# Designing a nanobody against a TubC docking domain protein

The target was a TubC N-terminal docking domain-containing protein from a Gemmatimonadales bacterium: MTASRAFALSDADIRLLTRCAQGHTFRPADAEEDGFERLVDRLRGLRDRGLLRLDEGRFMKAKDGRHLMAGPCDLTDAGRHALDRDRRLGPRA

The starting nanobody, and first lead, was: EVQLQASGGGLVQAGGSLRLSCAASGRTPNLVAMAWFRQAPGKEREFVTAIHLEFDFPSYTDSVKGRFTISRDNAKNTVYLEMNSLKPEDTAVYYCATVTTMTDSSYKSPSAYKYWGQGTQVTVSS

Predicted complex (target, then binder):
Amino acid sequence: MTASRAFALSDADIRLLTRCAQGHTFRPADAEEDGFERLVDRLRGLRDRGLLRLDEGRFMKAKDGRHLMAGPCDLTDAGRHALDRDRRLGPRA
Amino acid sequence: EVQLQASGGGLVQAGGSLRLSCAASGRTPNLVAMAWFRQAPGKEREFVTAIHLEFDFPSYTDSVKGRFTISRDNAKNTVYLEMNSLKPEDTAVYYCATVTTMTDSSYKSPSAYKYWGQGTQVTVSS
């Protein structure tokens, strides 16, 4: 670890932040093994950490409450910094 | 349930320096950001600086860039504002603020922050 250690971003975090930076709107086809509701929860976790903003009023839900669409999202300045810092640190183990 | 104590204000001549402190206590397991706002008499509270605590990422309003530095100590939950080259226009009550979960509000907006200190007066004389 370096003396100026960055807080780790998981590979899943990096993928979501990258797609948010590209203006991506998430749909169930974007879900990985864990399903779309898990993806939505990960977005909320990144928002809670101050790395992105969500407009949940624009999310689309089915009658049963499951999500049909999540987005768009915007990176915060901290989120963009975190993503840029990760690229400088190189591949993660 | 977070309580903030801002301190370090005072009277200083233009060109002088001050160091403000903001200590958080109470239930502080996951503070996301700490910020300084200021309010001059008859004016709206305005953003001065913030630091994202997870990534130690600072932001500054343009008028203080190069003169003010936000930092944190090795222990979590205390931030400092080093103010150099002070100008009479920096005269204000300085408030620190923090939050445990960011909303979709801008971190430069007062509405992003749930917990506020009482403020500390900074007066810069000509």

The site comprised two helical patches of the target, Arg47 to Arg49 and Asp77 to Arg85, with nearby loops and the N-terminal segment. Numbering is sequential along each chain, not by an antibody scheme. All structures and binding effects here are model predictions, not experimental findings.

## 1. E54Q/D104Y

E54Q/D104Y gave a far worse predicted binder than the start. Binder Glu54 in CDR2 had formed a salt bridge with target Arg49, while Asp104 in CDR3 had hydrogen-bonded to the backbone of target Leu54. The variant could not be placed reliably, and either mutation could have been responsible.

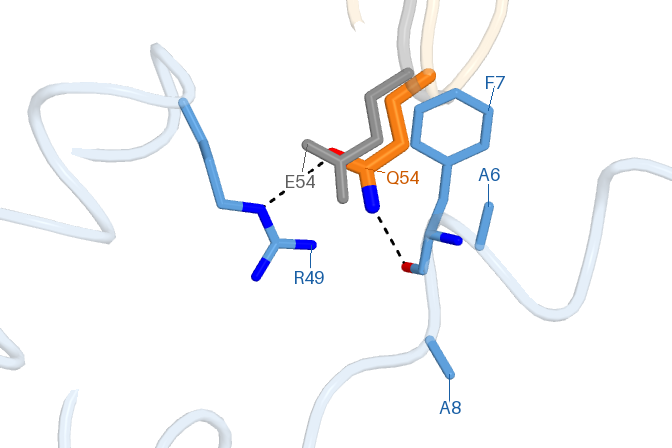
E54Q with target Ala6, Phe7, Ala8 and Arg49, showing the old side chain in gray, the new in orange and target residues in blue. Throughout, dashed lines are the polar contacts of just the one model drawn; some don't hold up in repeat predictions, and the text doesn't count them.

## 2. M34V/S105G

Once M34V/S105G was introduced, the nanobody became a tighter predicted binder and the current lead. Neither position had made steady contact. Now Val34 in CDR1 lay against target Met1, and Gly105 in CDR3 grazed target Arg53 and Thr76.

The pose shifted: binder Ala24 and Leu53 also met Met1, binder Asn77 hydrogen-bonded to the backbone of target Thr2, and binder Asp104 lost its hydrogen bond. Nonpolar packing around Met1 may explain the gain, although neither mutation was tested alone.

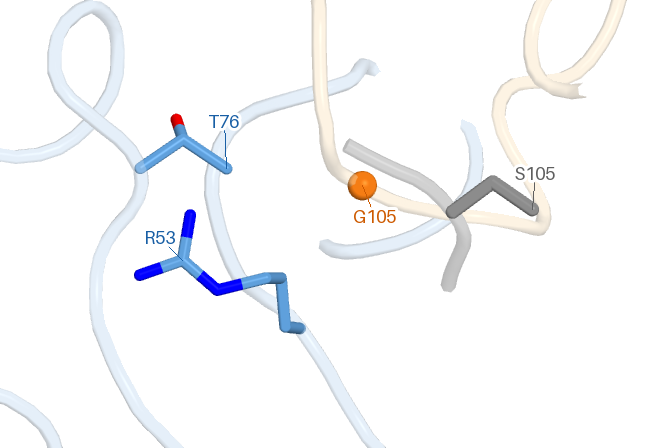
S105G with target Arg53 and Thr76, the old binder laid onto the new pose.

## 3. N30R/L53F

When edited by N30R/L53F, the nanobody was predicted to bind less strongly than the current lead. Asn30 in CDR1 had brushed target Ala3 and Ser4, and Leu53 in CDR2 had rested on target Met1. Neither replacement made steady contact, and binder Asn77 lost its hydrogen bond. Reduced packing around Met1 plausibly contributed.

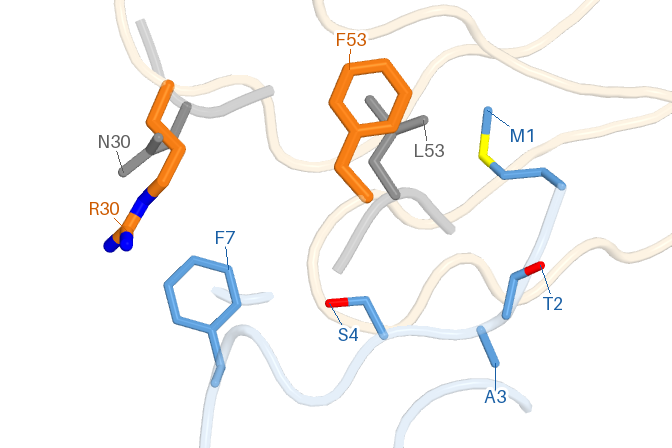
N30R/L53F with target Met1 to Ser4 and Phe7.

## 4. L31F/V32L

With L31F/V32L included, the binder was expected to underperform the current lead. In CDR1, Phe31 kept the contact with target Met1 and added a backbone hydrogen bond to Thr2. Leu32 pressed against target Arg49 and Gly50, which valine had only skimmed, and binder Asn30 gained contact with target Ser4.

However, binder Asn77, Met102 and Tyr107 lost contacts with target Thr2, Gly50 and Ala78, respectively. The added bulk may have disturbed the fit elsewhere.

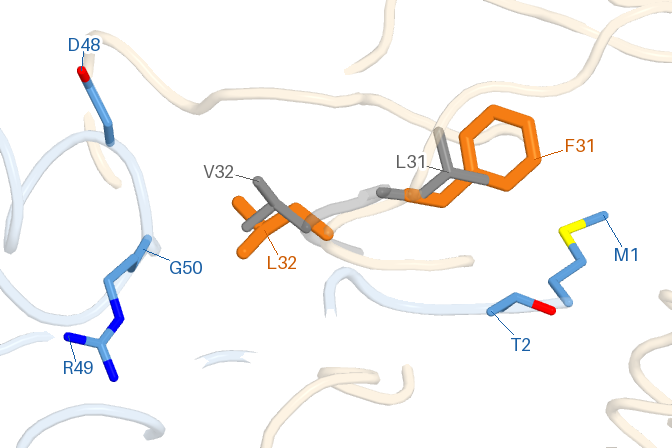
L31F/V32L with target Met1, Thr2 and Asp48 to Gly50.

## 5. H52L

Variant H52L had far lower predicted affinity than the current lead. His52 in CDR2 had hydrogen-bonded to the backbone of target Arg49 and nestled against Gly50 and Ala78, linking both patches. No dependable pose emerged with leucine, whose side chain cannot hydrogen-bond. The position probably needed histidine's polarity, its flat shape, or both.

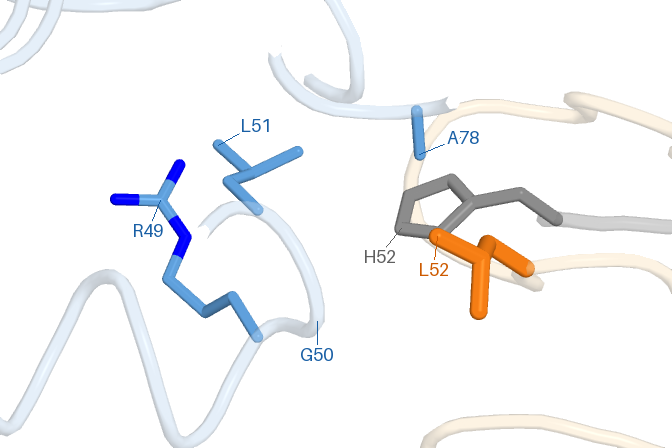
H52L with target Arg49, Gly50, Leu51 and Ala78.

## 6. P29I/F55K

P29I/F55K made a far worse binder in the model, with no trustworthy pose. Pro29 in CDR1 had only grazed target Thr2, whereas Phe55 in CDR2 had covered target Leu9, Leu51 and Ala82. Burying a charged lysine on that nonpolar surface would probably be costly, though losing proline's rigidity might also have mattered.

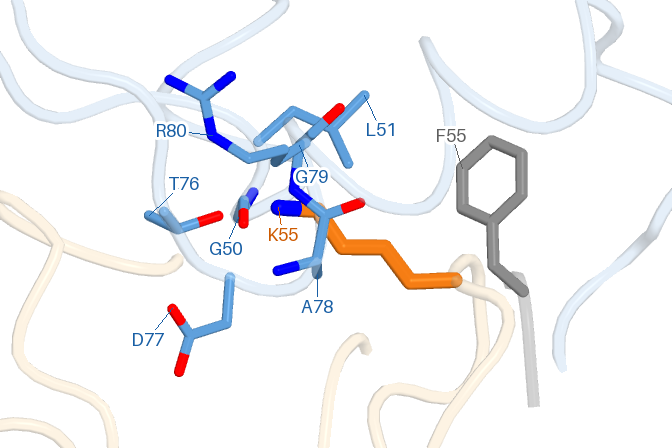
F55K with target Gly50, Leu51 and Thr76 to Arg80, the variant laid onto the earlier pose.

## 7. P29K/E54D

Once P29K/E54D was introduced, predicted binding became far weaker. The mutations replaced binder Pro29, lightly touching target Thr2, and Glu54, paired with target Arg49, and left the pose uncertain. Aspartate keeps the charge but is one carbon shorter, so the salt bridge may have depended on reach. The effect of Lys29 could not be separated.

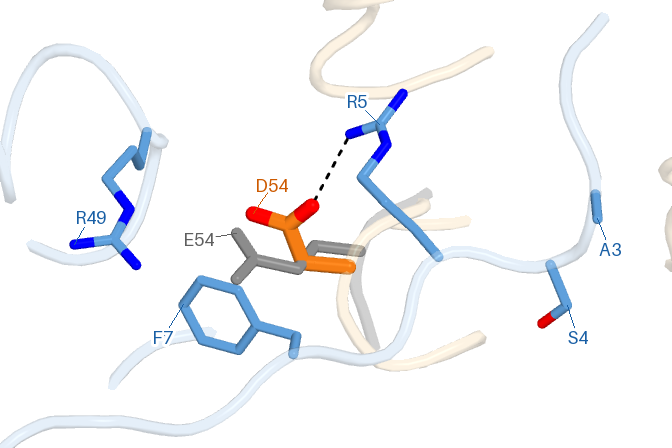
E54D with target Ala3 to Arg5, Phe7 and Arg49.

## 8. L53T

Edited by L53T, the nanobody was predicted to bind less strongly. Binder Leu53 had packed against target Met1, but the smaller, polar threonine merely brushed Ala3. Binder Glu54 gained contact with target Phe7, while binder Asn77 lost its hydrogen bond. Since phenylalanine had also lost Met1, leucine's shape seemed to matter alongside its hydrophobicity.

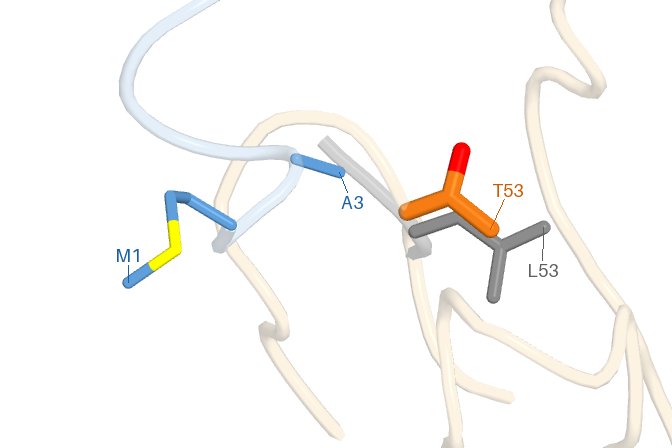
L53T with target Met1 and Ala3.

## 9. T100S

With T100S included, the binder was expected to track the current lead closely. Neither threonine nor serine at this CDR3 position touched the target steadily, so the missing methyl group apparently mattered little. The mutation was not retained.

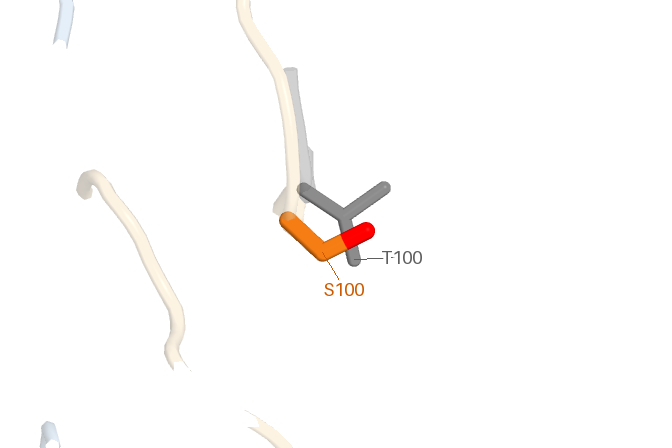
T100S, with no target residue close enough to be drawn.

## 10. T101R

Variant T101R had higher predicted affinity and became the current lead. In CDR3, arginine lay against target Asp48, as threonine had. A positive charge beside that acid may have helped, but no salt bridge appeared, so the contacts did not settle the cause. Binder Asn77 lost its hydrogen bond to target Thr2 here too, suggesting that this bond was dispensable.

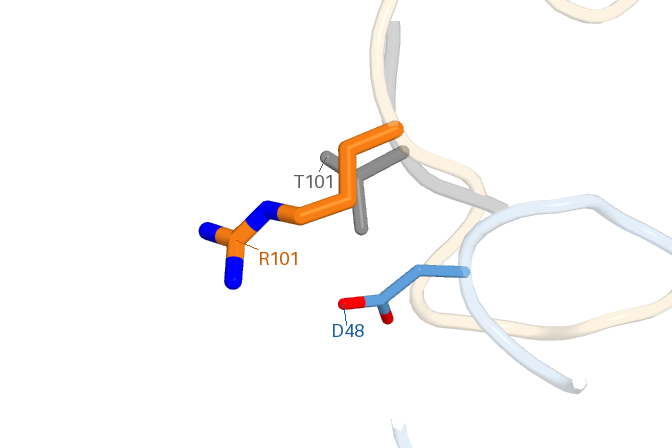
T101R with target Asp48.

## 11. F55I/T103R

F55I/T103R gave a better predicted binder, and both mutations were carried forward. Binder Phe55 had contacted target Leu9, Leu51 and Ala82. Ile55 instead sat along the helix at Ala78, His81 and Ala82, with a backbone hydrogen bond to Arg85.

In CDR3, Thr103 had skimmed target Arg47 and Asp48, while Arg103 brought a potentially repulsive charge near Arg47. Isoleucine's fit on the helix offered the more obvious explanation, but no variant isolated it.

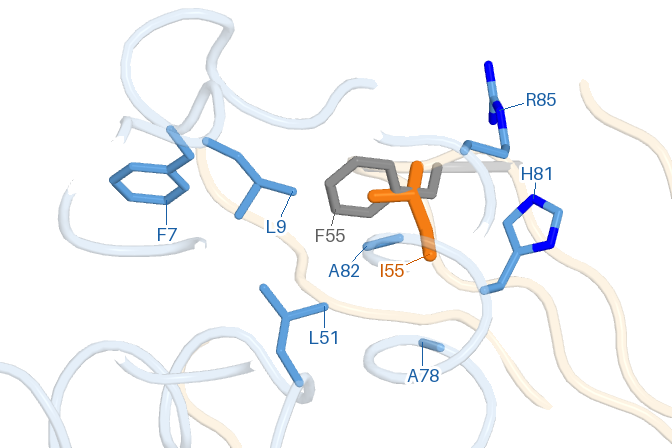
F55I with target Leu9, Leu51, Ala78, His81, Ala82 and Arg85.

## 12. L31Y/F57Y

Once L31Y/F57Y was introduced, modelled binding became neither tighter nor weaker, and the current lead stood. Binder residue 31 traded target Met1 for Thr2, while Tyr57 in CDR2 kept phenylalanine's contacts with target Asp77, Ala78 and His81. Binder Ile55 exchanged target Ala78 for Leu51. Packing seemed to be redistributed without net benefit.

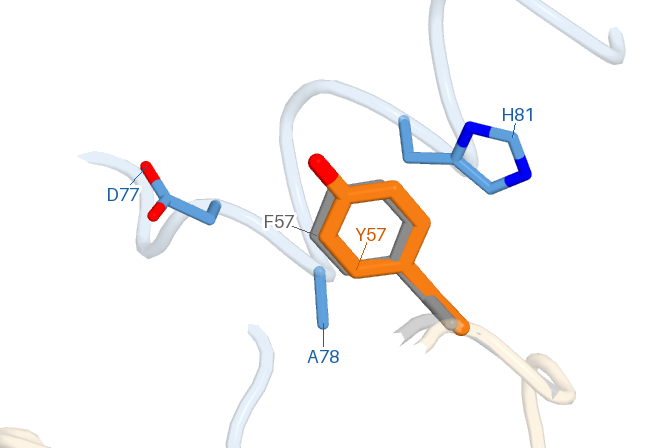
F57Y with target Asp77, Ala78 and His81.

## 13. L31Y/R103L

When edited by L31Y/R103L, the nanobody was predicted to bind about as strongly as the current lead, which was kept. Binder Tyr31 stayed on target Met1 this time, and Leu103 packed against target Arg47, removing a like-charge pairing. Binder Arg101 gained a salt bridge with target Asp48 but itself approached Arg47, so the electrostatic changes may have cancelled.

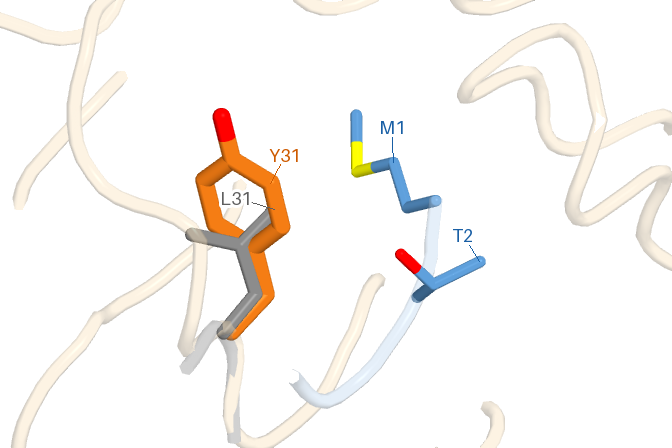
L31Y with target Met1 and Thr2.

## 14. E54A

With E54A included, the binder was expected to fall far behind the current lead. Binder Ala54 touched target Ala6 but could not replace the salt bridge to Arg49. This single mutation isolated the glutamate's importance and supported the inference that the glutamine and aspartate variants had suffered from inadequate charge or reach.

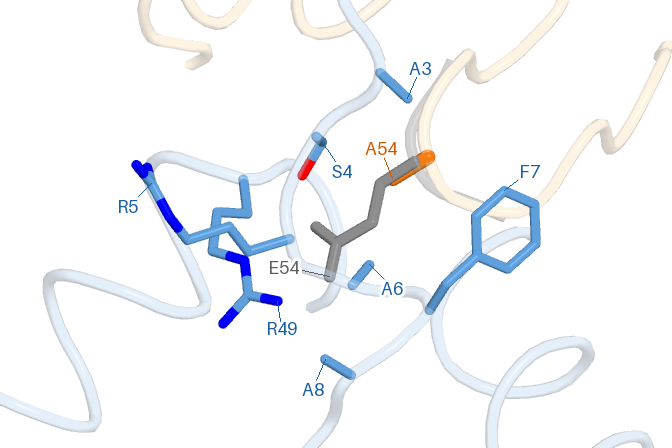
E54A with target Ala3 to Ala8 and Arg49.

## 15. F57Y

Variant F57Y had predicted affinity similar to the current lead and was not adopted. Both rings rested on target Asp77, Ala78 and His81. The added hydroxyl made no new interaction, suggesting that this position contributed mainly through packing.

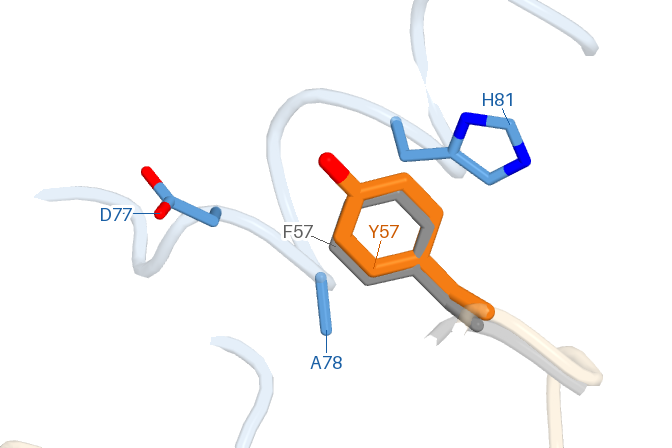
F57Y beside target Asp77, Ala78 and His81.

## 16. R103K

R103K brought essentially no change in computed binding, and the current lead remained. Binder Lys103 formed a salt bridge with target Asp48 but, like arginine, sat near positive Arg47. Salt bridges compete with hydration, which may explain why an extra one brought no clear gain.

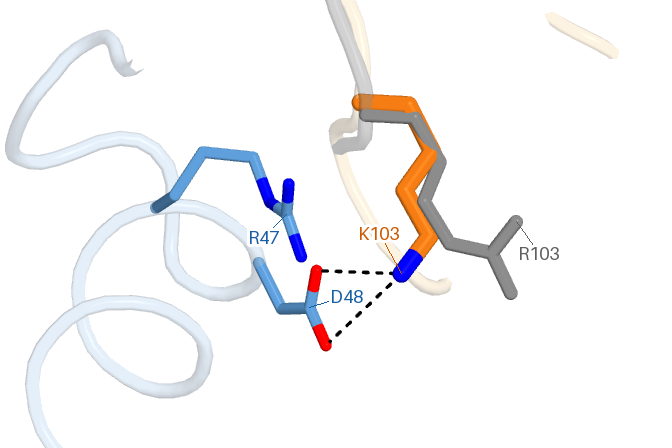
R103K with target Arg47 and Asp48.

## 17. F57G

Once F57G was introduced, the nanobody became a far weaker predicted binder, with no reliable placement. Glycine removed the side chain that had covered target Asp77, Ala78 and His81. Lost packing was the likely cause, perhaps compounded by a more flexible CDR2.

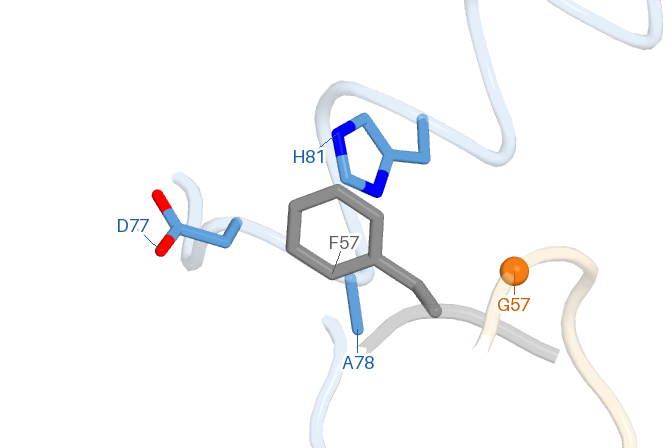
F57G with target Asp77, Ala78 and His81.

## 18. F57L/Y107P

Edited by F57L/Y107P, the nanobody was predicted to bind about as strongly as the current lead and did not replace it. Binder Leu57 preserved the contacts with target Asp77, Ala78 and His81, so an aromatic ring appeared unnecessary.

In CDR3, Tyr107 had hydrogen-bonded to the backbone of target Gly50 and packed against Gly50, Thr76 and Ala78. Proline made no steady contact, and binder Ile55 lost target Ala82. The contacts did not explain why these losses were tolerated.

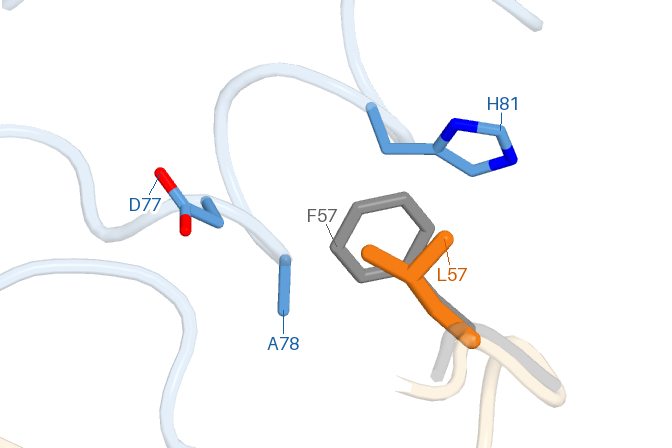
F57L with target Asp77, Ala78 and His81.

## The final design

Variant 11 was the overall best, carrying M34V/F55I/T101R/T103R/S105G: EVQLQASGGGLVQAGGSLRLSCAASGRTPNLVAVAWFRQAPGKEREFVTAIHLEIDFPSYTDSVKGRFTISRDNAKNTVYLEMNSLKPEDTAVYYCATVTRMRDGSYKSPSAYKYWGQGTQVTVSS

Its predicted binding was far better than the start's, and its interface was modelled with moderate confidence.

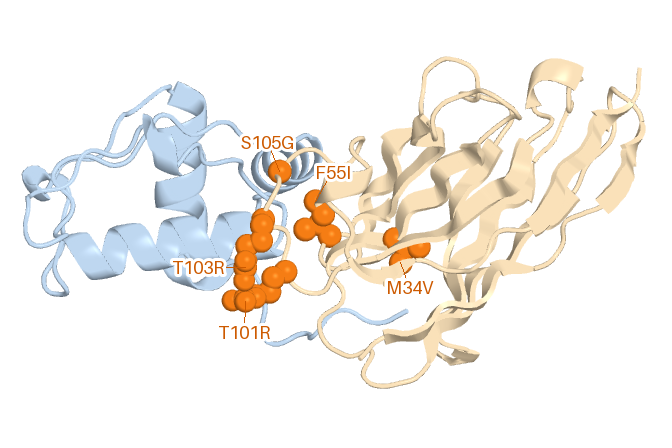
The final complex, with the target pale blue, the binder pale orange and side chains that differ from the start as orange spheres.

## What this target wanted

The predictions favored an interface carried by the binder's CDR2: histidine at 52 for the backbone of target Arg49, glutamate at 54 for its charge, and substantial hydrophobic side chains at 55 and 57 for the helix around target Ala78. Isoleucine served at 55, and phenylalanine, tyrosine or leucine at 57.

They also favored nonpolar packing around target Met1, including binder Leu53 and Val34 (introduced with Gly105), and arginine at 101 beside target Asp48, whose backbone paired with that of binder Met102. Binder positions 100, 103 and 107 tolerated the replacements tried.

The predictions argued against removing the acid at binder position 54, the polar ring at 52 or the side chain at 57, and against threonine at 53. Less certainly, because they came in pairs, aspartate at 54, lysine at 55 and extra bulk at 32 or 53 were also disfavored.